The binding site on this DUF3224 domain-containing protein is built mostly from β-strands, with aromatic and aliphatic side chains lying among polar and charged ones. A binder has to cover the nonpolar surface while compensating the polar groups it takes out of water.

Target sequence: MTTDATCTFQLTGWDETTYRDIGQGAKLTHAKVTQTYAGKIEGSGCTDYLLSYTVQGTASFVGLEQITGRVEGRQGSFVIQHSGAFTEGGATSRWEVVAGSGTGELSQLTGSGRYQASHGQPAEVVFDCHFGSEPSSKDRLAGTPGH

Starting design, a 68-residue minibinder: KKPKFKKGSPEEIFFEEGLKELKKFFKEKGKEVFEELGFKSEEELEEFFKEYPAALQFLRSDYKQPLQ

Both the structures and the effects of the binder's mutations are computed predictions, not measurements.

## Variant 1: Asp62 to Ser

Asp62, in binder helix 4, has no stable contact with the target. With Ser here, predicted binding is stronger, and the mutation is kept. Ser62 lies against target Phe9, Gln10 and Leu11 and hydrogen-bonds to the Leu11 backbone. A small, neutral hydroxyl probably approaches this strand more easily than a carboxylate.

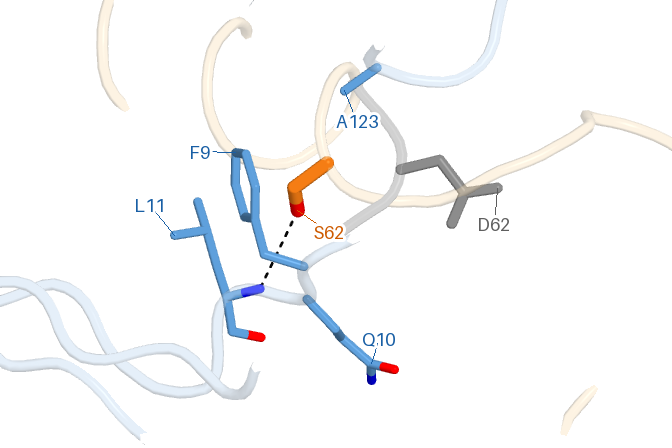
Asp62 to Ser beside target Phe9, Gln10 and Leu11, with the old side chain gray, the new one orange and target residues blue. Dashes in these pictures mark polar contacts in a single prediction; the text counts only contacts that most of the models share.

## Variant 2: Leu37 to Ile

Leu37, in helix 2, grazes target Thr12, Gly13 and Trp14. Computed binding is essentially unchanged with Ile, so Leu stays. Ile37 makes no lasting contact, suggesting that this light touch contributes little.

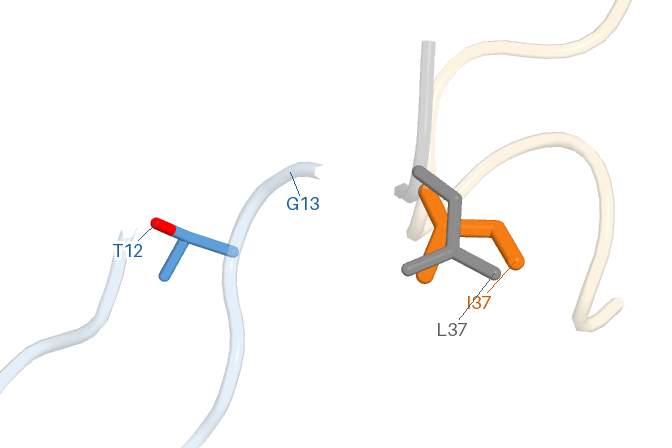
Leu37 to Ile near target Thr12 and Gly13.

## Variant 3: Pro3 to Val, Glu11 to Leu

Loop residue Pro3 rests on target Gly57, while Glu11 in helix 1 sits near the like-charged target Glu88. The modelled interface improves, and both mutations carry forward. Val3 only brushes the target, but the binder's Leu11 meets target Gly57, Phe86 and Glu88. Trading repulsion for packing is a plausible cause, though neither mutation is tested alone.

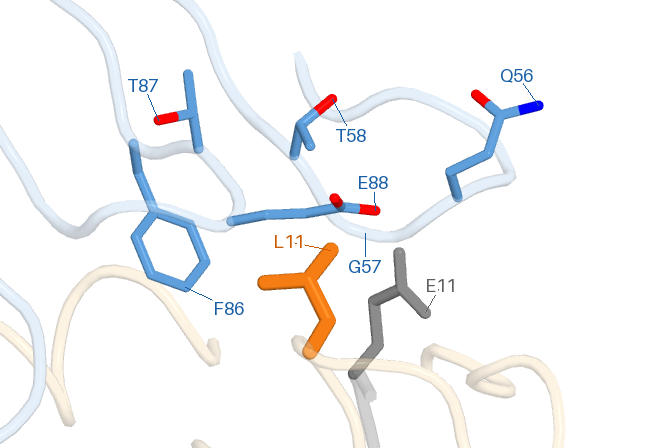
Glu11 to Leu near target Gly57, Phe86 and Glu88.

## Variant 4: Tyr52 to Val

Tyr52, in the loop before helix 4, contacts target Glu16, Thr17, Lys27, Thr29 and Tyr53 and hydrogen-bonds to the backbone and side chain of Thr18. With Val, predicted binding is far weaker than for the best design so far, and Tyr stays. No reliable bound arrangement emerges, probably because Val has neither the ring's reach nor its hydroxyl.

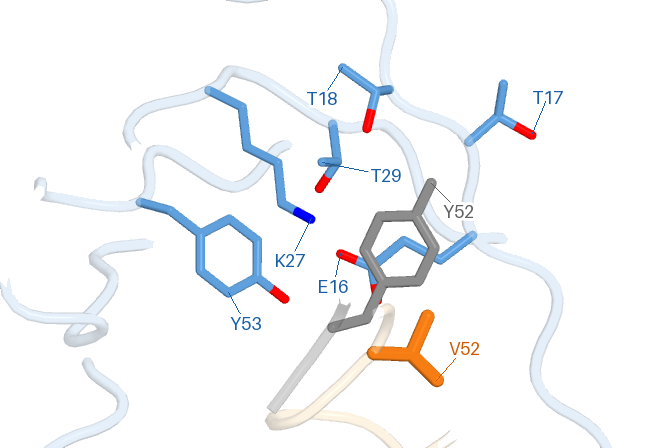
Tyr52 to Val near target Glu16, Thr18 and Lys27.

## Variant 5: Tyr52 to Asn

Asn now replaces the same Tyr, the partner of target Thr18. This is a much poorer predicted binder and is dropped. Its position on the target is uncertain, suggesting that a short polar group cannot substitute for a hydroxyl held on a large ring.

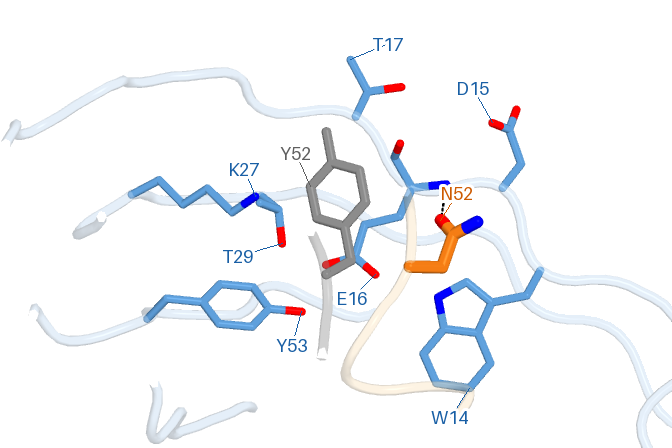
Tyr52 to Asn near target Glu16, Lys27 and Tyr53.

## Variant 6: Phe48 to Lys, Tyr52 to Arg, Arg60 to Ser

Phe48 in helix 3 covers target Trp14 and Glu16, Tyr52 bonds to target Thr18, and Arg60 in helix 4 skims target His119 and Gly120. Computed binding goes down sharply, and the set is discarded. No dependable complex is predicted. Losing Tyr52 could be enough, but the three effects cannot be separated.

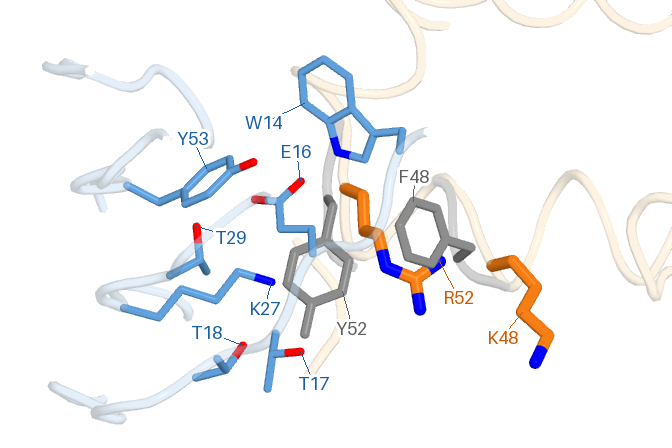
Tyr52 to Arg and Phe48 to Lys near target Trp14, Glu16 and Thr18.

## Variant 7: Gln57 to Val, Arg60 to Leu

In helix 4, Gln57 touches target Phe86 and hydrogen-bonds to the target Ala117 backbone, while Arg60 lightly meets target His119 and Gly120. The predicted effect is negative, so neither mutation is kept. Val57 contacts target Phe86 and Ala91, Leu60 finds no steady partner, and binder Ser61 shifts from target Ala123 to Tyr115. Lost hydrogen bonds to the target backbone may outweigh the new packing.

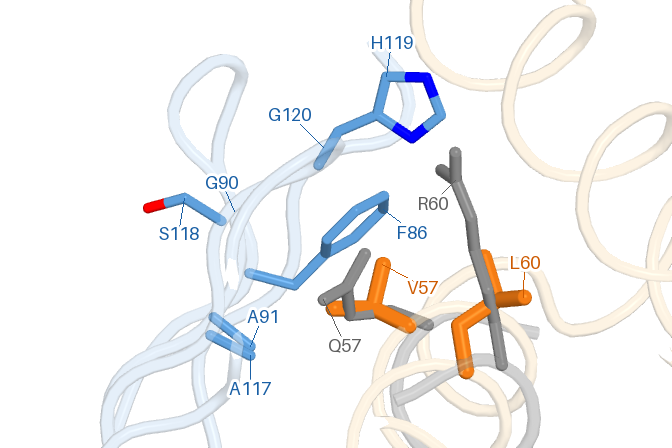
Gln57 to Val and Arg60 to Leu near target Phe86, Ala117 and His119.

## Variant 8: Phe58 to Lys

Phe58, in helix 4, sits among target Trp14, Phe61 and Tyr115. The modelled interface deteriorates with Lys, and Phe remains. Lys58 reaches target Leu11, Trp14 and Tyr115 and hydrogen-bonds to Tyr49, but loses Phe61. That bond probably cannot repay the cost of placing a charge among aromatic rings.

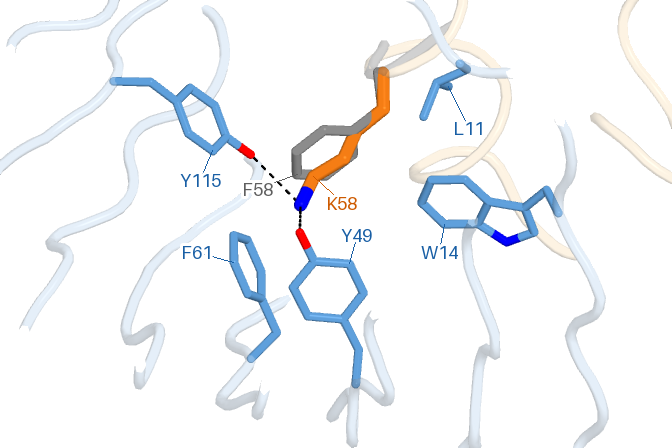
Phe58 to Lys among target Trp14, Tyr49, Phe61 and Tyr115.

## Variant 9: Tyr52 to Asn, Ala54 to Ile, Ser61 to Val

Tyr52 bonds to target Thr18. In helix 4, Ala54 touches target Tyr53 and Phe86, and Ser61 pairs backbone to backbone with target Ala123. Predicted binding is much weaker, and nothing is kept. The binder cannot be placed reliably, but Asn52 alone does the same, so little is learned about the other two mutations.

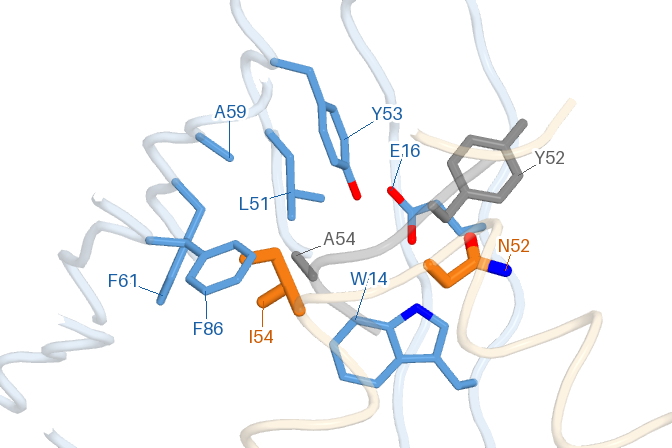
Tyr52 to Asn and Ala54 to Ile near target Trp14, Tyr53 and Phe86.

## Variant 10: Phe48 to His

Phe48 lies against target Trp14 and Glu16. Computed binding goes down with His, which is not retained. His48 just reaches target Glu16 and leaves Trp14, suggesting that a smaller, more polar ring covers the indole poorly.

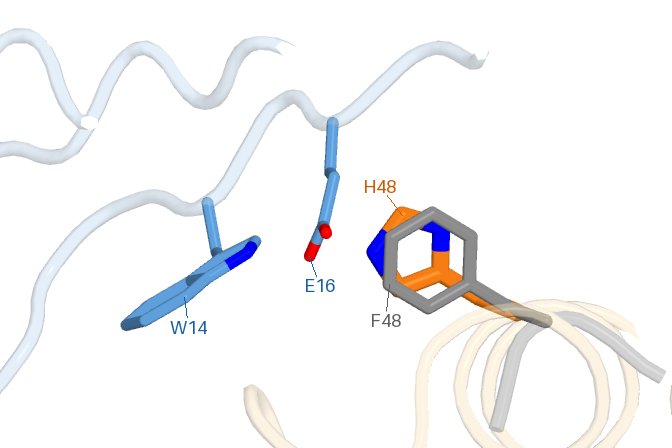
Phe48 to His beside target Trp14 and Glu16.

## Variant 11: Leu11 to Phe, Leu59 to Phe

The binder's Leu11 contacts target Gly57, Phe86 and Glu88, and Leu59 in helix 4 contacts the target's own Leu11. The pair gives a poorer predicted binder and is set aside. Phe11 trades target Gly57 for Thr87 and Phe59 adds target Trp14, but binder Ala54 and Ser61 lose their backbone hydrogen bonds to the target. The added bulk may displace helix 4.

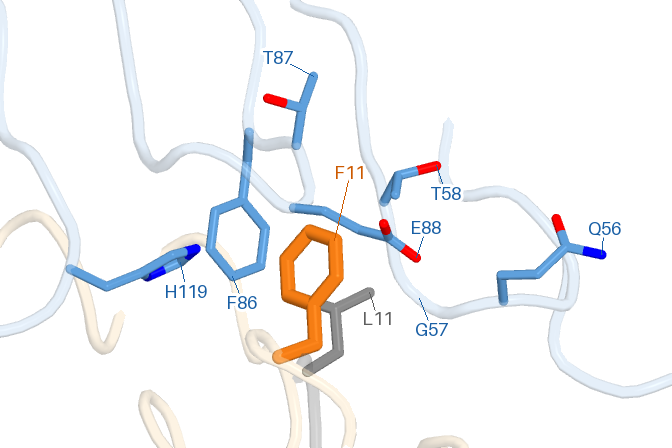
Binder Leu11 to Phe near target Phe86, Thr87 and Glu88.

## Variant 12: Glu36 to Leu, Phe48 to Asn

Glu36 in helix 2 grazes target Thr12, and Phe48 covers target Trp14 and Glu16. The predicted effect is strongly negative, and both mutations are dropped. No trustworthy pose remains. Given the result with His48, losing the Phe ring is the likelier cause, although Leu36 may contribute.

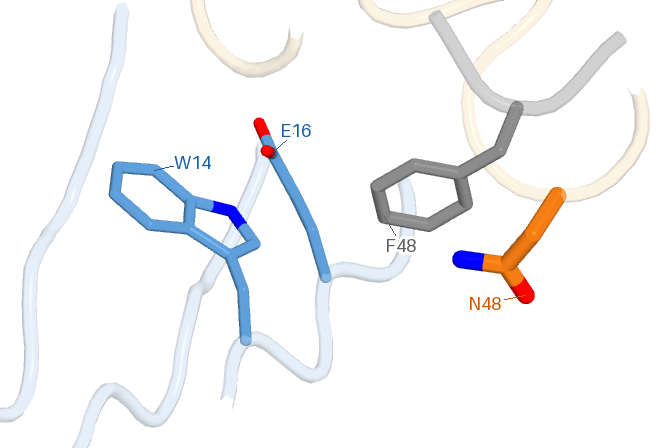
Phe48 to Asn beside target Trp14 and Glu16.

## Variant 13: Leu11 to Tyr

Tyr replaces the binder's Leu11, which meets target Gly57, Phe86 and Glu88. Predicted binding is weaker, so Leu stays. Tyr11 lies on target Thr58, Thr87 and Glu88, away from Gly57 and Phe86. Together with the Phe11 variant, this suggests that a ring fits less well than Leu.

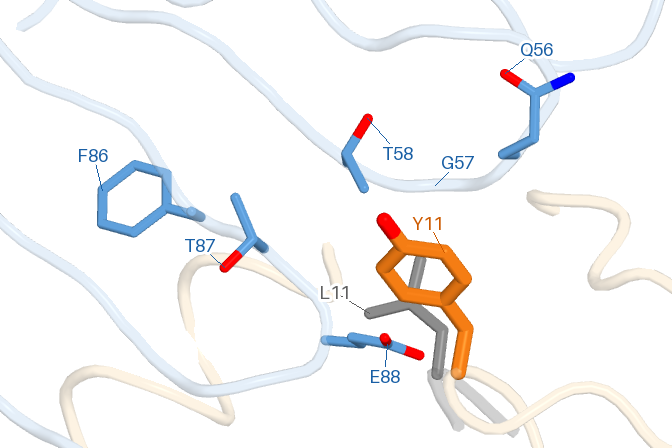
Binder Leu11 to Tyr near target Thr58, Thr87 and Glu88.

## Variant 14: Phe14 to Asn

Phe14, in helix 1, rests against target Phe86 and His119. With Asn, computed binding goes up, making this the best design so far. Asn14 hydrogen-bonds to target His119 and the Glu88 backbone, although binder Leu11 loses target Gly57 and Phe86. An amide probably satisfies these polar loop groups as a phenyl ring cannot.

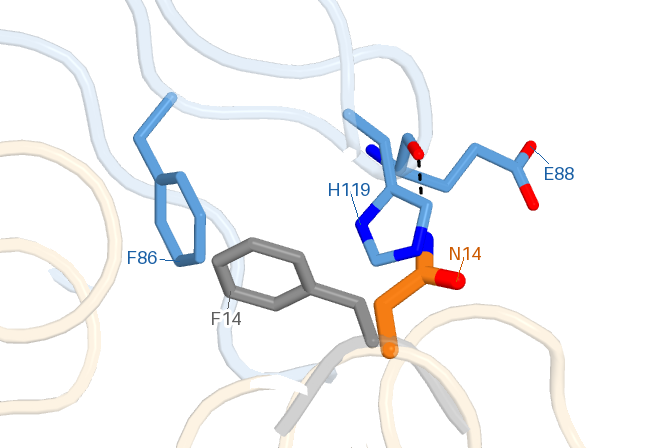
Phe14 to Asn among target Phe86, Glu88 and His119.

## Variant 15: Pro66 to Tyr

Pro66, in the C-terminal loop, has no persistent target contact. The predicted effect is about neutral, and Pro is retained. Tyr66 reaches target Gln10, but this contact apparently adds little.

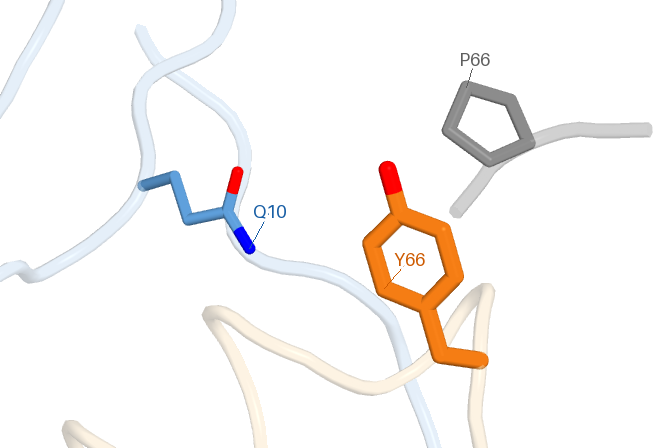
Pro66 to Tyr beside target Gln10, with the old binder laid onto the new pose.

## Variant 16: Val3 to Pro, Asn14 to Tyr, Lys64 to Arg

Val3 brushes target Gly25, Lys27 and Gly57, Asn14 bonds to target Glu88 and His119, and Lys64 in helix 4 lies along target Gly120, Gln121 and Pro122. The modelled interface deteriorates greatly, and the variant is discarded. Pro3 touches target Gly57, Tyr14 only target His119, and Arg64 only target Pro122. Position 14 loses its hydrogen bonds, and binder Glu17 and Arg60 lose theirs to target His119. This broken network may explain the drop, though no mutation is isolated.

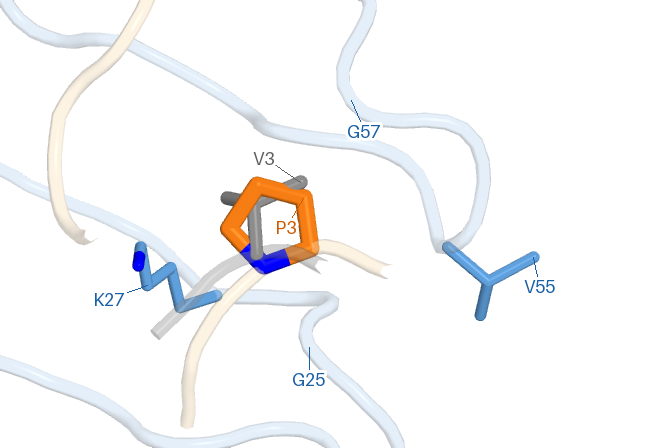
Val3 to Pro near target Gly25, Lys27 and Gly57.

## Variant 17: Lys27 to Arg, Glu36 to Lys, Ala54 to Val

The binder's Lys27, in helix 1, has no steady contact, Glu36 grazes target Thr12, and Ala54 touches target Phe86 and Tyr53, bonding to the latter through its own backbone. This is a better predicted binder, and all three mutations are kept. Arg27 and Lys36 gain no contacts, whereas Val54 gives up the hydrogen bond and adds target Trp14 and Leu51. Fuller hydrophobic packing is a plausible reason, but the other mutations may contribute.

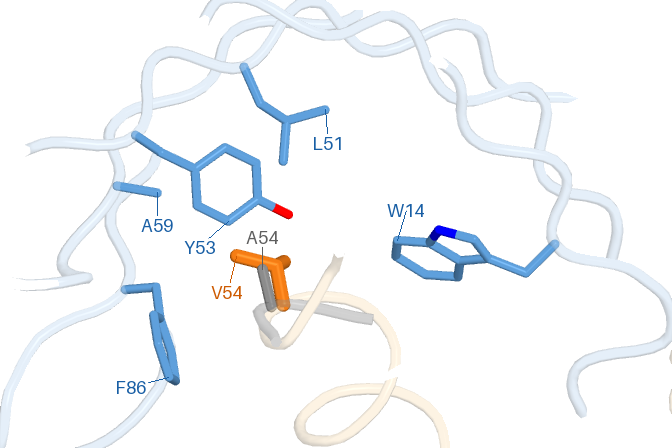
Ala54 to Val among target Trp14, Leu51, Tyr53 and Phe86.

## The final design and what the target favors

Variant 17 is the best overall, with far stronger predicted binding than the start and a confidently modelled interface. It differs from the start by Val3, Leu11, Asn14, Arg27, Lys36, Val54 and Ser62.

Final sequence: KKVKFKKGSPLEINFEEGLKELKKFFREKGKEVFEKLGFKSEEELEEFFKEYPVALQFLRSSYKQPLQ

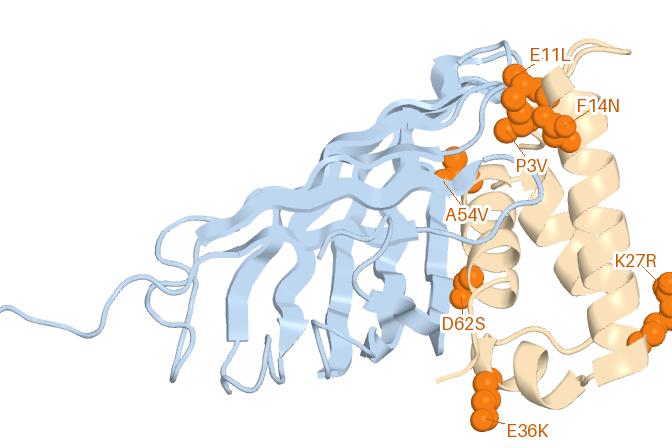
The final complex, with the target pale blue, the binder pale orange and side chains that differ from the start as orange spheres.

The predictions favor a nonpolar center over target Trp14, Tyr53, Phe61 and Phe86, supplied by aromatic Phe48 and Phe58 and a compact residue such as Val54. Beside it, binder Tyr52 combines broad ring packing with hydrogen bonds to target Thr18, and every replacement tried greatly weakens predicted binding.

Around that center they favor neutral polar side chains that reach the target backbone: Asn14 for target Glu88, Ser62 for target Leu11, and probably Gln57 for target Ala117. At binder position 11, Leu appears preferable to a ring or to an acid facing target Glu88. They argue against polar or charged replacements at binder positions 48 and 58, and against adding hydrophobic bulk at the expense of hydrogen bonds around the rim.